# Fitting a helical minibinder to the loops of an F5/8 type C domain

A site made of loops poses an awkward chemical problem. Here aromatic rings and cysteines lie interleaved with histidines, serines and amides, so a binder has to cover the nonpolar surface without stranding polar groups away from water or a hydrogen-bond partner. The target is an F5/8 type C domain containing protein from Carpediemonas membranifera, possibly just one domain of it, and the binder is a helical miniprotein of 64 residues.

Target sequence: MKNYSLSDQGASIHSFTSQYHHGCACENLLLRHPSLCWFTSVNENFPQSVVLDMGQDIALDKIGFFLHGENNQNPKHITFHLGPTPDEAAMRLVVDSELEHRGGDFLYPVTETARYVKYTITDNYGGSGSYTTKLFLFGSAACSPE

Starting binder: GSSELEALFDEVLEEVAAEYGIEVSRLLYEAIAYVDRIEAATTREQFRAILREVAEDYLRRLAQ

Computed backbone of the complex, before any changes:
Amino acid sequence: MKNYSLSDQGASIHSFTSQYHHGCACENLLLRHPSLCWFTSVNENFPQSVVLDMGQDIALDKIGFFLHGENNQNPKHITFHLGPTPDEAAMRLVVDSELEHRGGDFLYPVTETARYVKYTITDNYGGSGSYTTKLFLFGSAACSPE
Amino acid sequence: GSSELEALFDEVLEEVAAEYGIEVSRLLYEAIAYVDRIEAATTREQFRAILREVAEDYLRRLAQ
């Protein structure tokens, strides 16, 4: 089972709303490095989002994210939209979750084939911004029959 | 404004990372829990104090 959020699996950032600093840029979500994260701009309204292009159609069966801490910058509410194009109007909402205030892994079973993923933070626990350390996009490449 | 403060923060981040022997990317990651204090800071000394606290907390956790 491969994580299709990774750049070495063909993923790239299509678009994003903000990032606080170049060292915590949204491209960090595409890396295996355990100490890198995407952090939003501060003192801006939610929602804050990133759209990933997985580079191909992926049959996803489990998606989610990892948070390194348990502080007021933790996301409180997130969504995932999946679709064949980066346009949200062409996407399906597959996760809409109020989070426990904790670190660790957050994983959601899905059954969906998509190329584009929109991950959105819609609220936090009172901090000036929010972050995510890793994304999980587990599945298999959706190949055409030959 | 924020670009001047960002440049100052970057300089201090590099200095403290070197001082404590921590990778810059790791120190920045650990600093995320301190963003509210970092946003309130406007001087080199304020940034340095915050980032040294981050580095010391990190190294203390590693030593356990």

Nothing here rests on a binding measurement; structures and outcomes alike are computed. Each trial makes its substitutions in the working design, meaning the best binder so far, and is judged against it.

## The binder's helical surface

Trial 1 makes E6→N/I32→H, and owing to this pair the complex is predicted to weaken. Position 6 lies in the binder's first helix and position 32 in its second. Neither the starting binder nor this variant can be placed on the target with confidence, so there are no contacts to explain the loss.

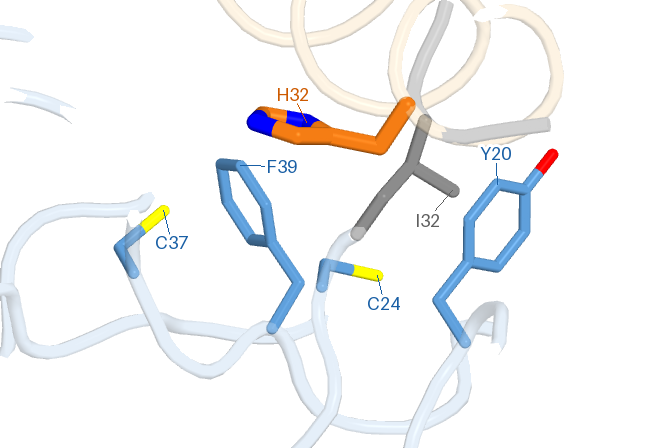
Binder I32→H near target Y20, C24, C37 and F39, with the old binder laid onto the new pose, the old side chain gray, the new one orange and the target's residues blue. Dashes in these pictures mark polar contacts in a single prediction; only those that persist from model to model count as bonds in the text.

Relative to the working design, I32→F in trial 2 leaves the predicted association about the same. Phenylalanine keeps the position hydrophobic while trading a branched chain for a larger, flat ring. The binder's placement remains uncertain, so extra nonpolar bulk alone seems insufficient, and isoleucine stays.

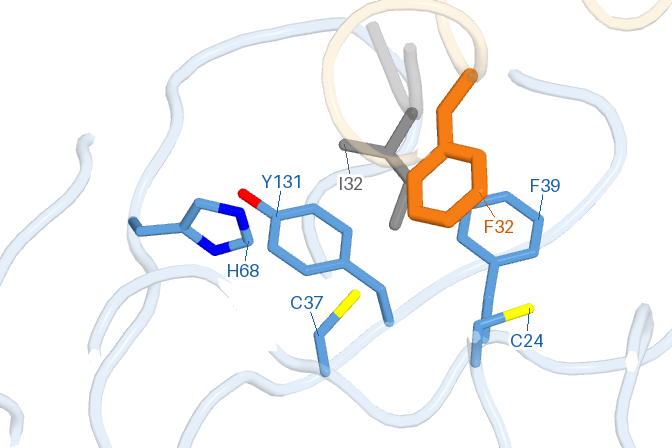
Binder I32→F among target C24, C37, F39, H68 and Y131.

In trial 3 the binder carries D10→H/E23→V and is expected to underperform the working design in binding. The pair removes a carboxylate from the first helix and another from the loop that follows it. With no dependable pose before or after, the cost cannot be assigned to either.

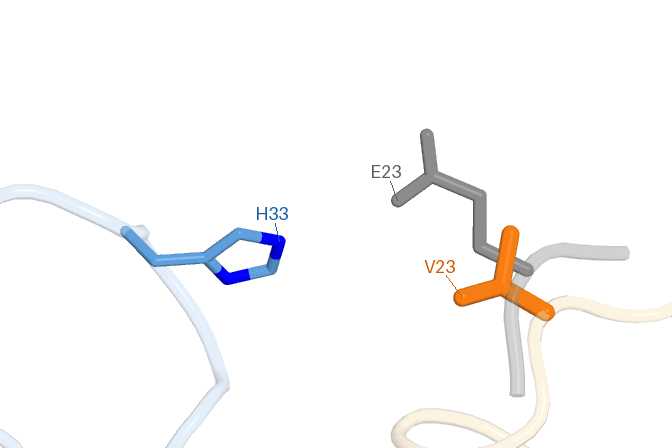
Binder E23→V beside target H33.

Swapped into the working design in trial 4, L28→F/I32→Y impairs predicted binding. These positions are about a turn apart on the second helix, so both new rings project from the same face. Crowding is conceivable, but the modelled complex is too uncertain to show it.

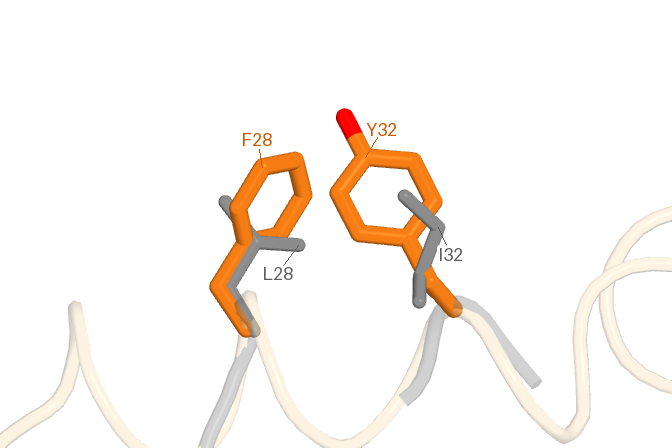
Binder L28→F and I32→Y, with the old binder laid onto the new pose and no target residue near enough to draw.

Owing to L28→Y/E39→L in trial 5, the modelled complex weakens. The second helix gains a bulky phenol, while the third exchanges an acid for a hydrocarbon side chain that cannot form hydrogen bonds. Again no reliable interface emerges to tell these effects apart.

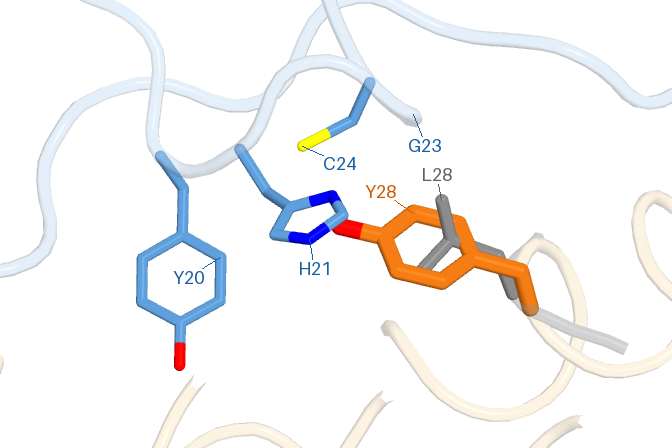
Binder L28→Y near target Y20, H21, G23 and C24.

Relative to the working design, V35→Y in trial 6 weakens the predicted association. This single substitution puts a large aromatic group in place of a compact side chain on the third helix. The loss belongs to this position, although its structural cause is unresolved.

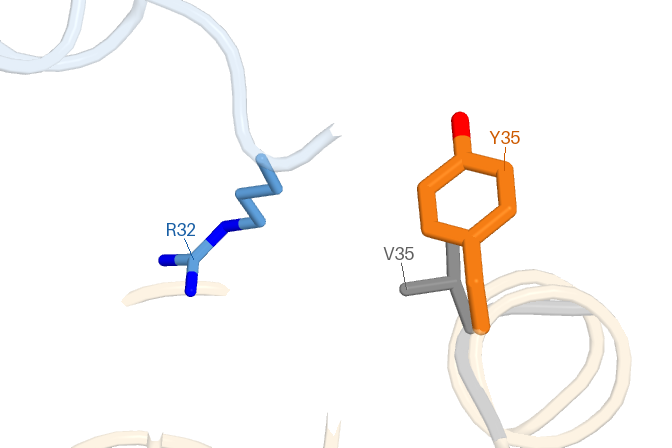
Binder V35→Y near target R32, with the old binder laid onto the new pose.

Trial 7 gives the binder V35→S, and it falls short of the working design in computed binding. Serine is smaller than valine and polar. Since both tyrosine and serine do worse, a modest hydrophobic group may suit position 35, though no trustworthy pose yet supports that inference.

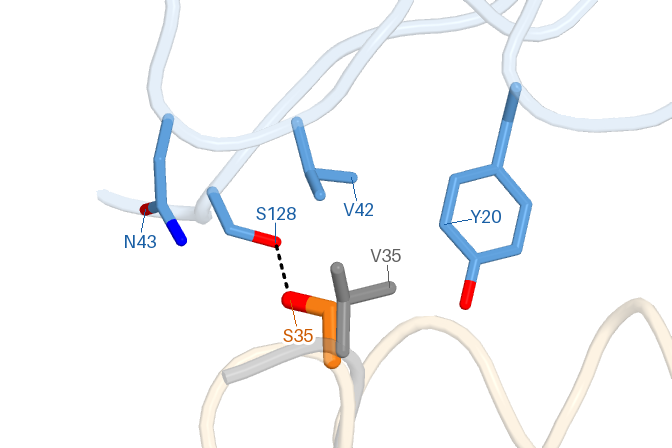
Binder V35→S near target Y20, V42, N43 and S128, with the old binder laid onto the new pose.

Introduced in trial 8, D10→H/D36→T impairs predicted binding. Acids are removed from the first and third helices, and the docking remains undefined. D10→H is shared with trial 3, which casts some suspicion on it, but neither trial separates it from its partner.

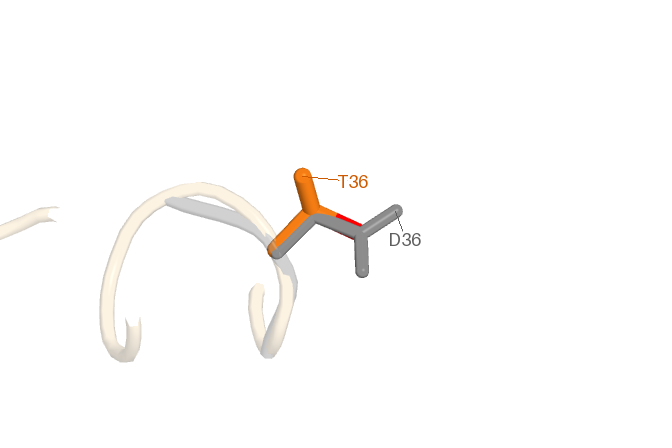
Binder D36→T, with the old binder laid onto the new pose and no target residue within drawing distance.

With Y29→E in trial 9, the predicted strength of the complex stays about as before. Replacing a ring on the second helix with a carboxylate is a drastic chemical change, but a tie between two binders without a settled pose says little about what the position needs. The starting sequence remains the working design.

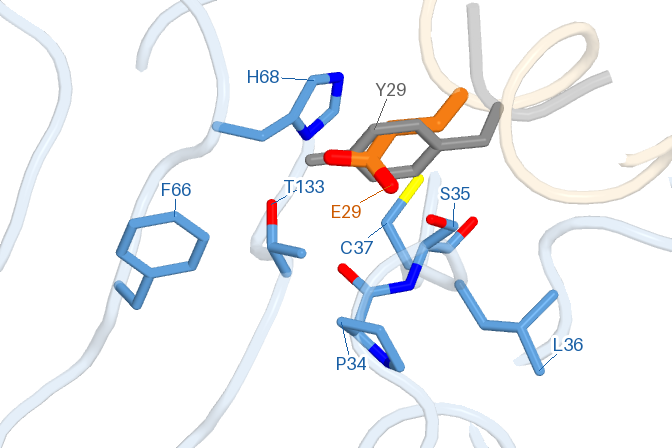
Binder Y29→E with target S35, L36, C37, H68 and T133 among its surroundings.

## Target C24, F39 and their neighbours

Relative to the working design, I32→L in trial 10 greatly strengthens the predicted association. The binder now takes a definite position, with its L32 packed against target C24 and F39, a sulfur-containing side chain and an aromatic ring that both suit a hydrocarbon partner.

Leucine and isoleucine are isomers, so the likely explanation is shape. Leucine branches one carbon farther from the backbone, which may fit this patch better than either isoleucine or a flat ring, and it also sits more comfortably in a helix. I32→L is carried forward.

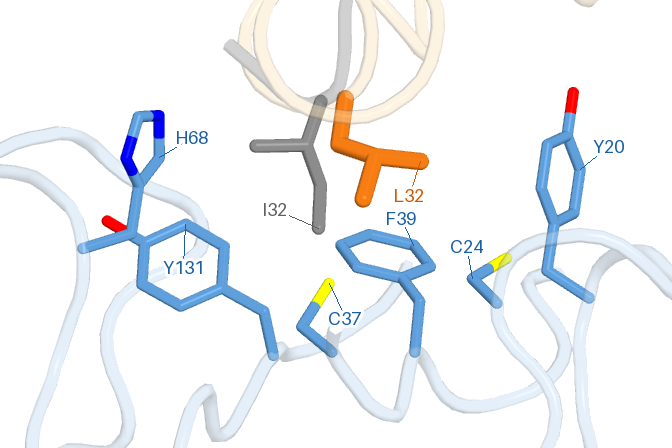
Binder I32→L among target Y20, C24, C37, F39, H68 and Y131.

In trial 11 the binder carries Y29→A/E39→Q and is predicted to bind far less well than the working design. Binder Y29 lies against target S35, L36, C37, H68 and T133, and hydrogen-bonds to H68 and T133. Alanine only grazes target S35, and binder R26 also loses its packing on that serine.

At binder position 39, glutamine keeps the glutamate's hydrogen bond to target Y20 and its contact with target V42, but no longer packs against Y20. The space vacated at position 29 looks the larger injury, although the pair cannot prove it.

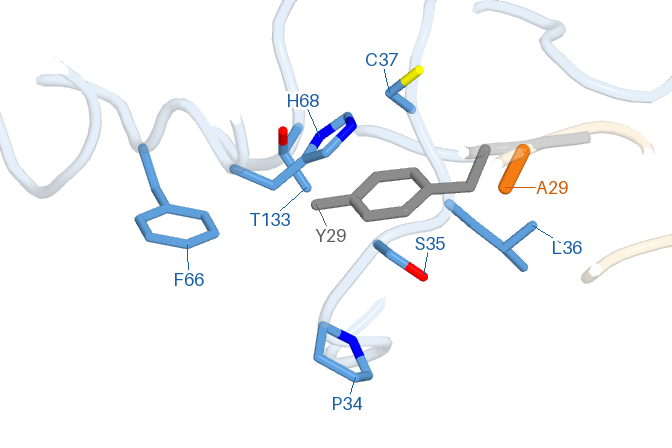
Binder Y29→A facing target P34, S35, L36, C37, F66, H68 and T133.

Swapped into the working design in trial 12, L32→Y/V35→L severely impairs predicted binding. Beforehand, binder L32 rests on target C24 and F39, and binder V35 on target Y20, F39 and V42; afterwards, no reliable pose remains. Both substitutions enlarge side chains that meet the same target phenylalanine, so overfilling is a reasonable inference, with either or both responsible.

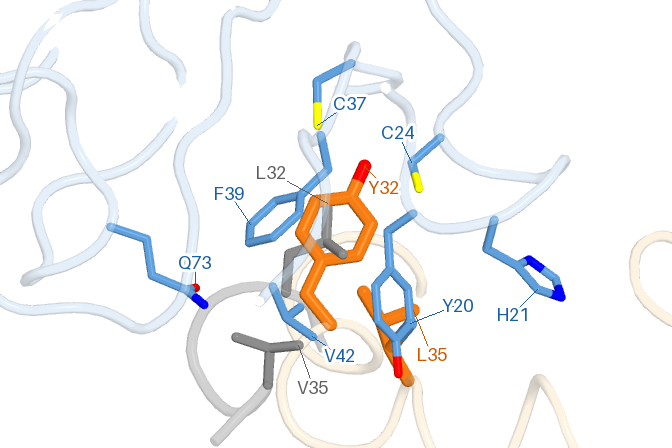
Binder L32→Y and V35→L near target Y20, H21, C24, C37, F39, V42 and Q73.

## The loops bearing target H21 and H68

Owing to E6→R/A33→P in trial 13, the modelled complex strengthens. Binder E6 only brushes target H21 and H22, whereas arginine lies against target Y20 and H21 and hydrogen-bonds to the Y20 backbone. Its long chain and flat, hydrogen-donating tip are well suited to rings beside an accessible main chain.

In the short loop between the binder's second and third helices, alanine makes glancing contact with target N71 and Q73. Proline packs against target H68 and N71 and may also stiffen the turn. Elsewhere, binder L28 gains contact with target H21 and the backbone of binder Y29 bonds to target H68, while binder L32 loses its packing on target C24. Either substitution could account for the gain, and both join the working design.

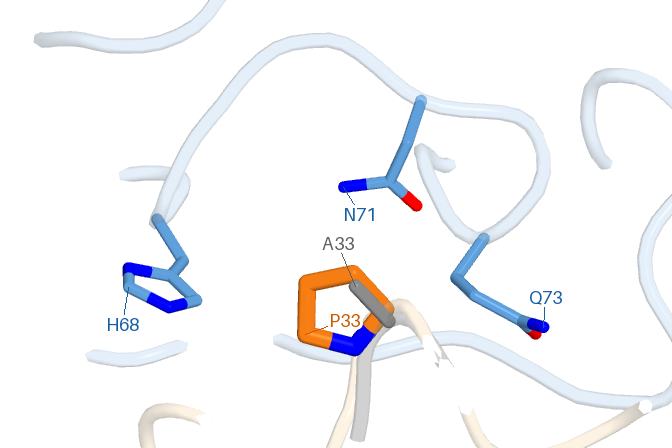
Binder A33→P beside target H68, N71 and Q73.

Relative to the working design, S25→A/L28→H in trial 14 greatly weakens the predicted association. On the second helix, binder S25 scarcely reaches target S35 and L36, while binder L28 packs against target H21 and G23. The variant cannot be placed with confidence. Glycine leaves room for a close approach to the target backbone, and a polar imidazole may fit there less well than leucine, though a contribution from S25→A cannot be excluded.

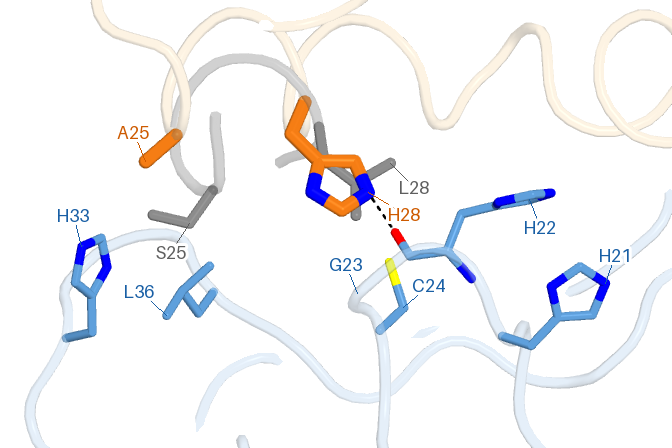
Binder S25→A and L28→H near target H21, H22, G23, C24, H33 and L36.

## Across the site, from target S35 to S128

Trial 15 gives the binder Y29→V/L32→D, and it falls far below the working design in computed binding. The defined pose disappears, including the contacts of binder Y29 around target C37 and H68 and of binder L32 with target F39. Aspartate would bring a charge against a nonpolar ring, at a probable cost in desolvation. Valine is short and less favorable in a helix, so both changes are plausible liabilities.

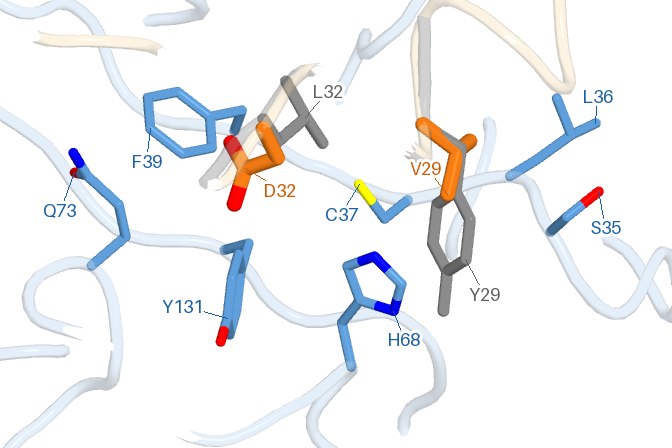
Binder Y29→V and L32→D, laid onto the earlier design's pose, near target S35, L36, C37, F39, H68, Q73 and Y131.

Introduced in trial 16, E23→R/D36→P sharply impairs predicted binding. Binder E23 has only a marginal contact with target H33, but binder D36 hydrogen-bonds to target N72, Q73 and S128, including the S128 backbone. The variant has no settled placement. Proline cannot reproduce that network and may distort the third helix, although the charge reversal at position 23 could also matter.

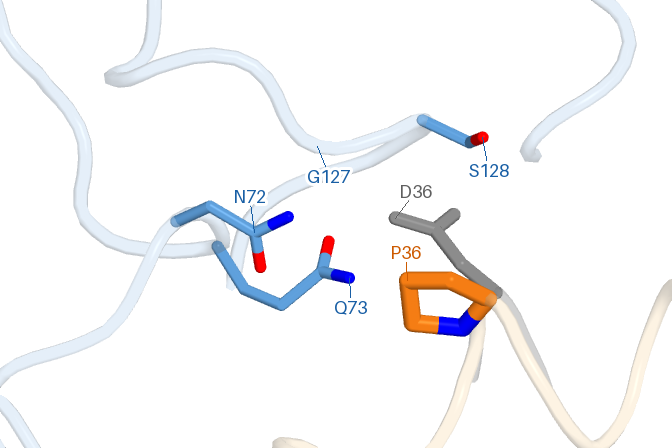
Binder D36→P, laid onto the earlier design's pose, beside target N72, Q73, G127 and S128.

Owing to F9→Q/Y29→K in trial 17, the complex is predicted to weaken greatly. Binder F9, on the first helix, packs against target H21, whereas glutamine finds no lasting contact. Lysine at position 29 still meets target S35 and H68, but gives up tyrosine's hydrogen bonds and its packing on target L36, C37 and T133.

The changes spread: binder R6 loses target H21 and its bond to the Y20 backbone, and binder P33 loses target H68. New hydrogen bonds from binder D10 to target H22 and from the binder's L32 backbone to target Q73 do not compensate, nor does binder V35 settling on target V42. Lost nonpolar packing at both substituted positions is a plausible cause.

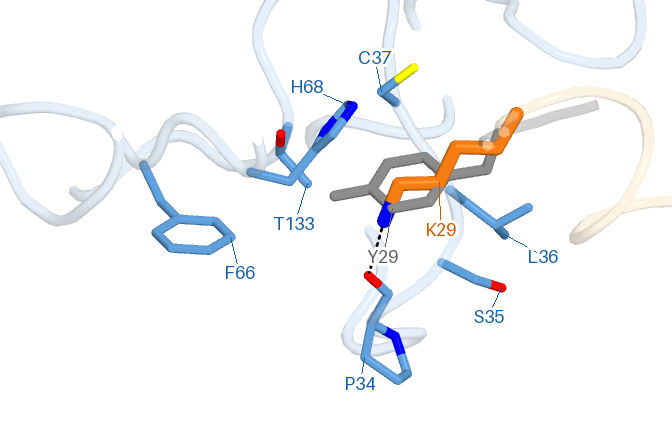
Binder Y29→K alongside target P34, S35, L36, C37, F66, H68 and T133.

Swapped into the working design in trial 18, G1→M/Y29→L greatly boosts predicted binding. The methionine at the binder's N terminus only skims target Y20, where glycine had no persistent contact. Leucine keeps the packing on target S35, C37 and H68, but lets go of L36 and T133 and of tyrosine's hydrogen bonds. Binder E23 now hydrogen-bonds to target H33 and S35, and the binder's L32 backbone to target Q73. In exchange, binder P33 leaves target H68 and N71, and binder D36 loses its bond to target N72.

Leucine may let the binder reseat while still covering target C37, which neither alanine nor lysine does. That remains an inference, since Y29→L is not tested apart from G1→M, but the tyrosine's hydrogen bonds are evidently dispensable here. Both substitutions are kept.

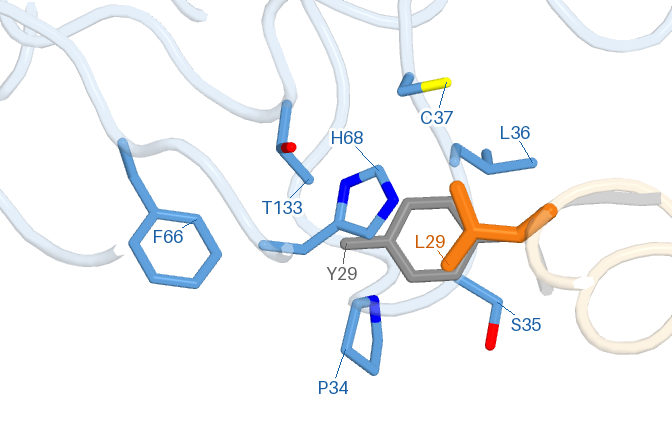
Binder Y29→L near target P34, S35, L36, C37, F66, H68 and T133.

## The whole interface

The best design overall carries G1→M/E6→R/Y29→L/I32→L/A33→P. It is predicted to bind far better than the starting sequence, and its interface is modelled with confidence.

Final binder: MSSELRALFDEVLEEVAAEYGIEVSRLLLEALPYVDRIEAATTREQFRAILREVAEDYLRRLAQ

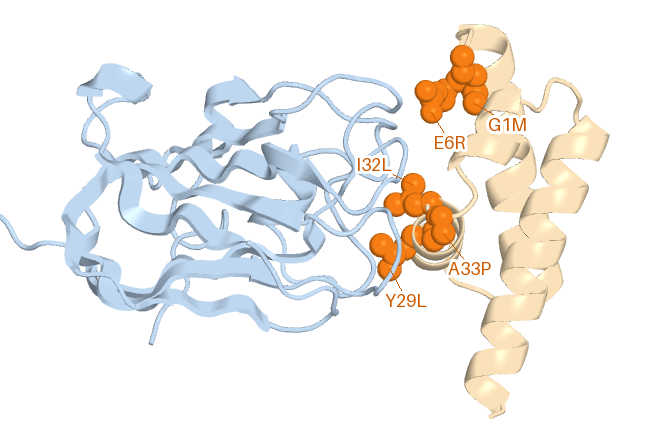
The whole final complex, with the target pale blue, the binder pale orange and the side chains that differ from the start as orange spheres.

The predictions favor a row of leucines on the binder's second helix: L28 against target H21 and G23, L29 against target S35, C37 and H68, and L32 against target F39 and, once more in the final model, C24. The evidence is cleanest at position 32, where a single substitution produces a large gain. Compact binder V35 extends this nonpolar surface to target Y20 and V42, and aromatic binder F9 covers target H21.

Around that core, the favored design places side chains that hydrogen-bond. Binder R6 reaches the backbone of target Y20, and binder R26 reaches target S35. The binder's acids pair with polar target groups: D10 with H21, E23 with H33 and S35, D36 with S128, and E39 with Y20. Their individual worth is untested, as is that of binder M1 and P33.

The predictions argue against enlarging binder position 35 or making it polar. Mostly through paired substitutions, they also disfavor rings at 28, polar rings or an acid at 32, a short side chain or lysine at 29, proline at 36, and removal of the surrounding acids. What they favor for this target is medium-sized aliphatic side chains of closely matched shape at the center, with hydrogen-bond partners along the rim.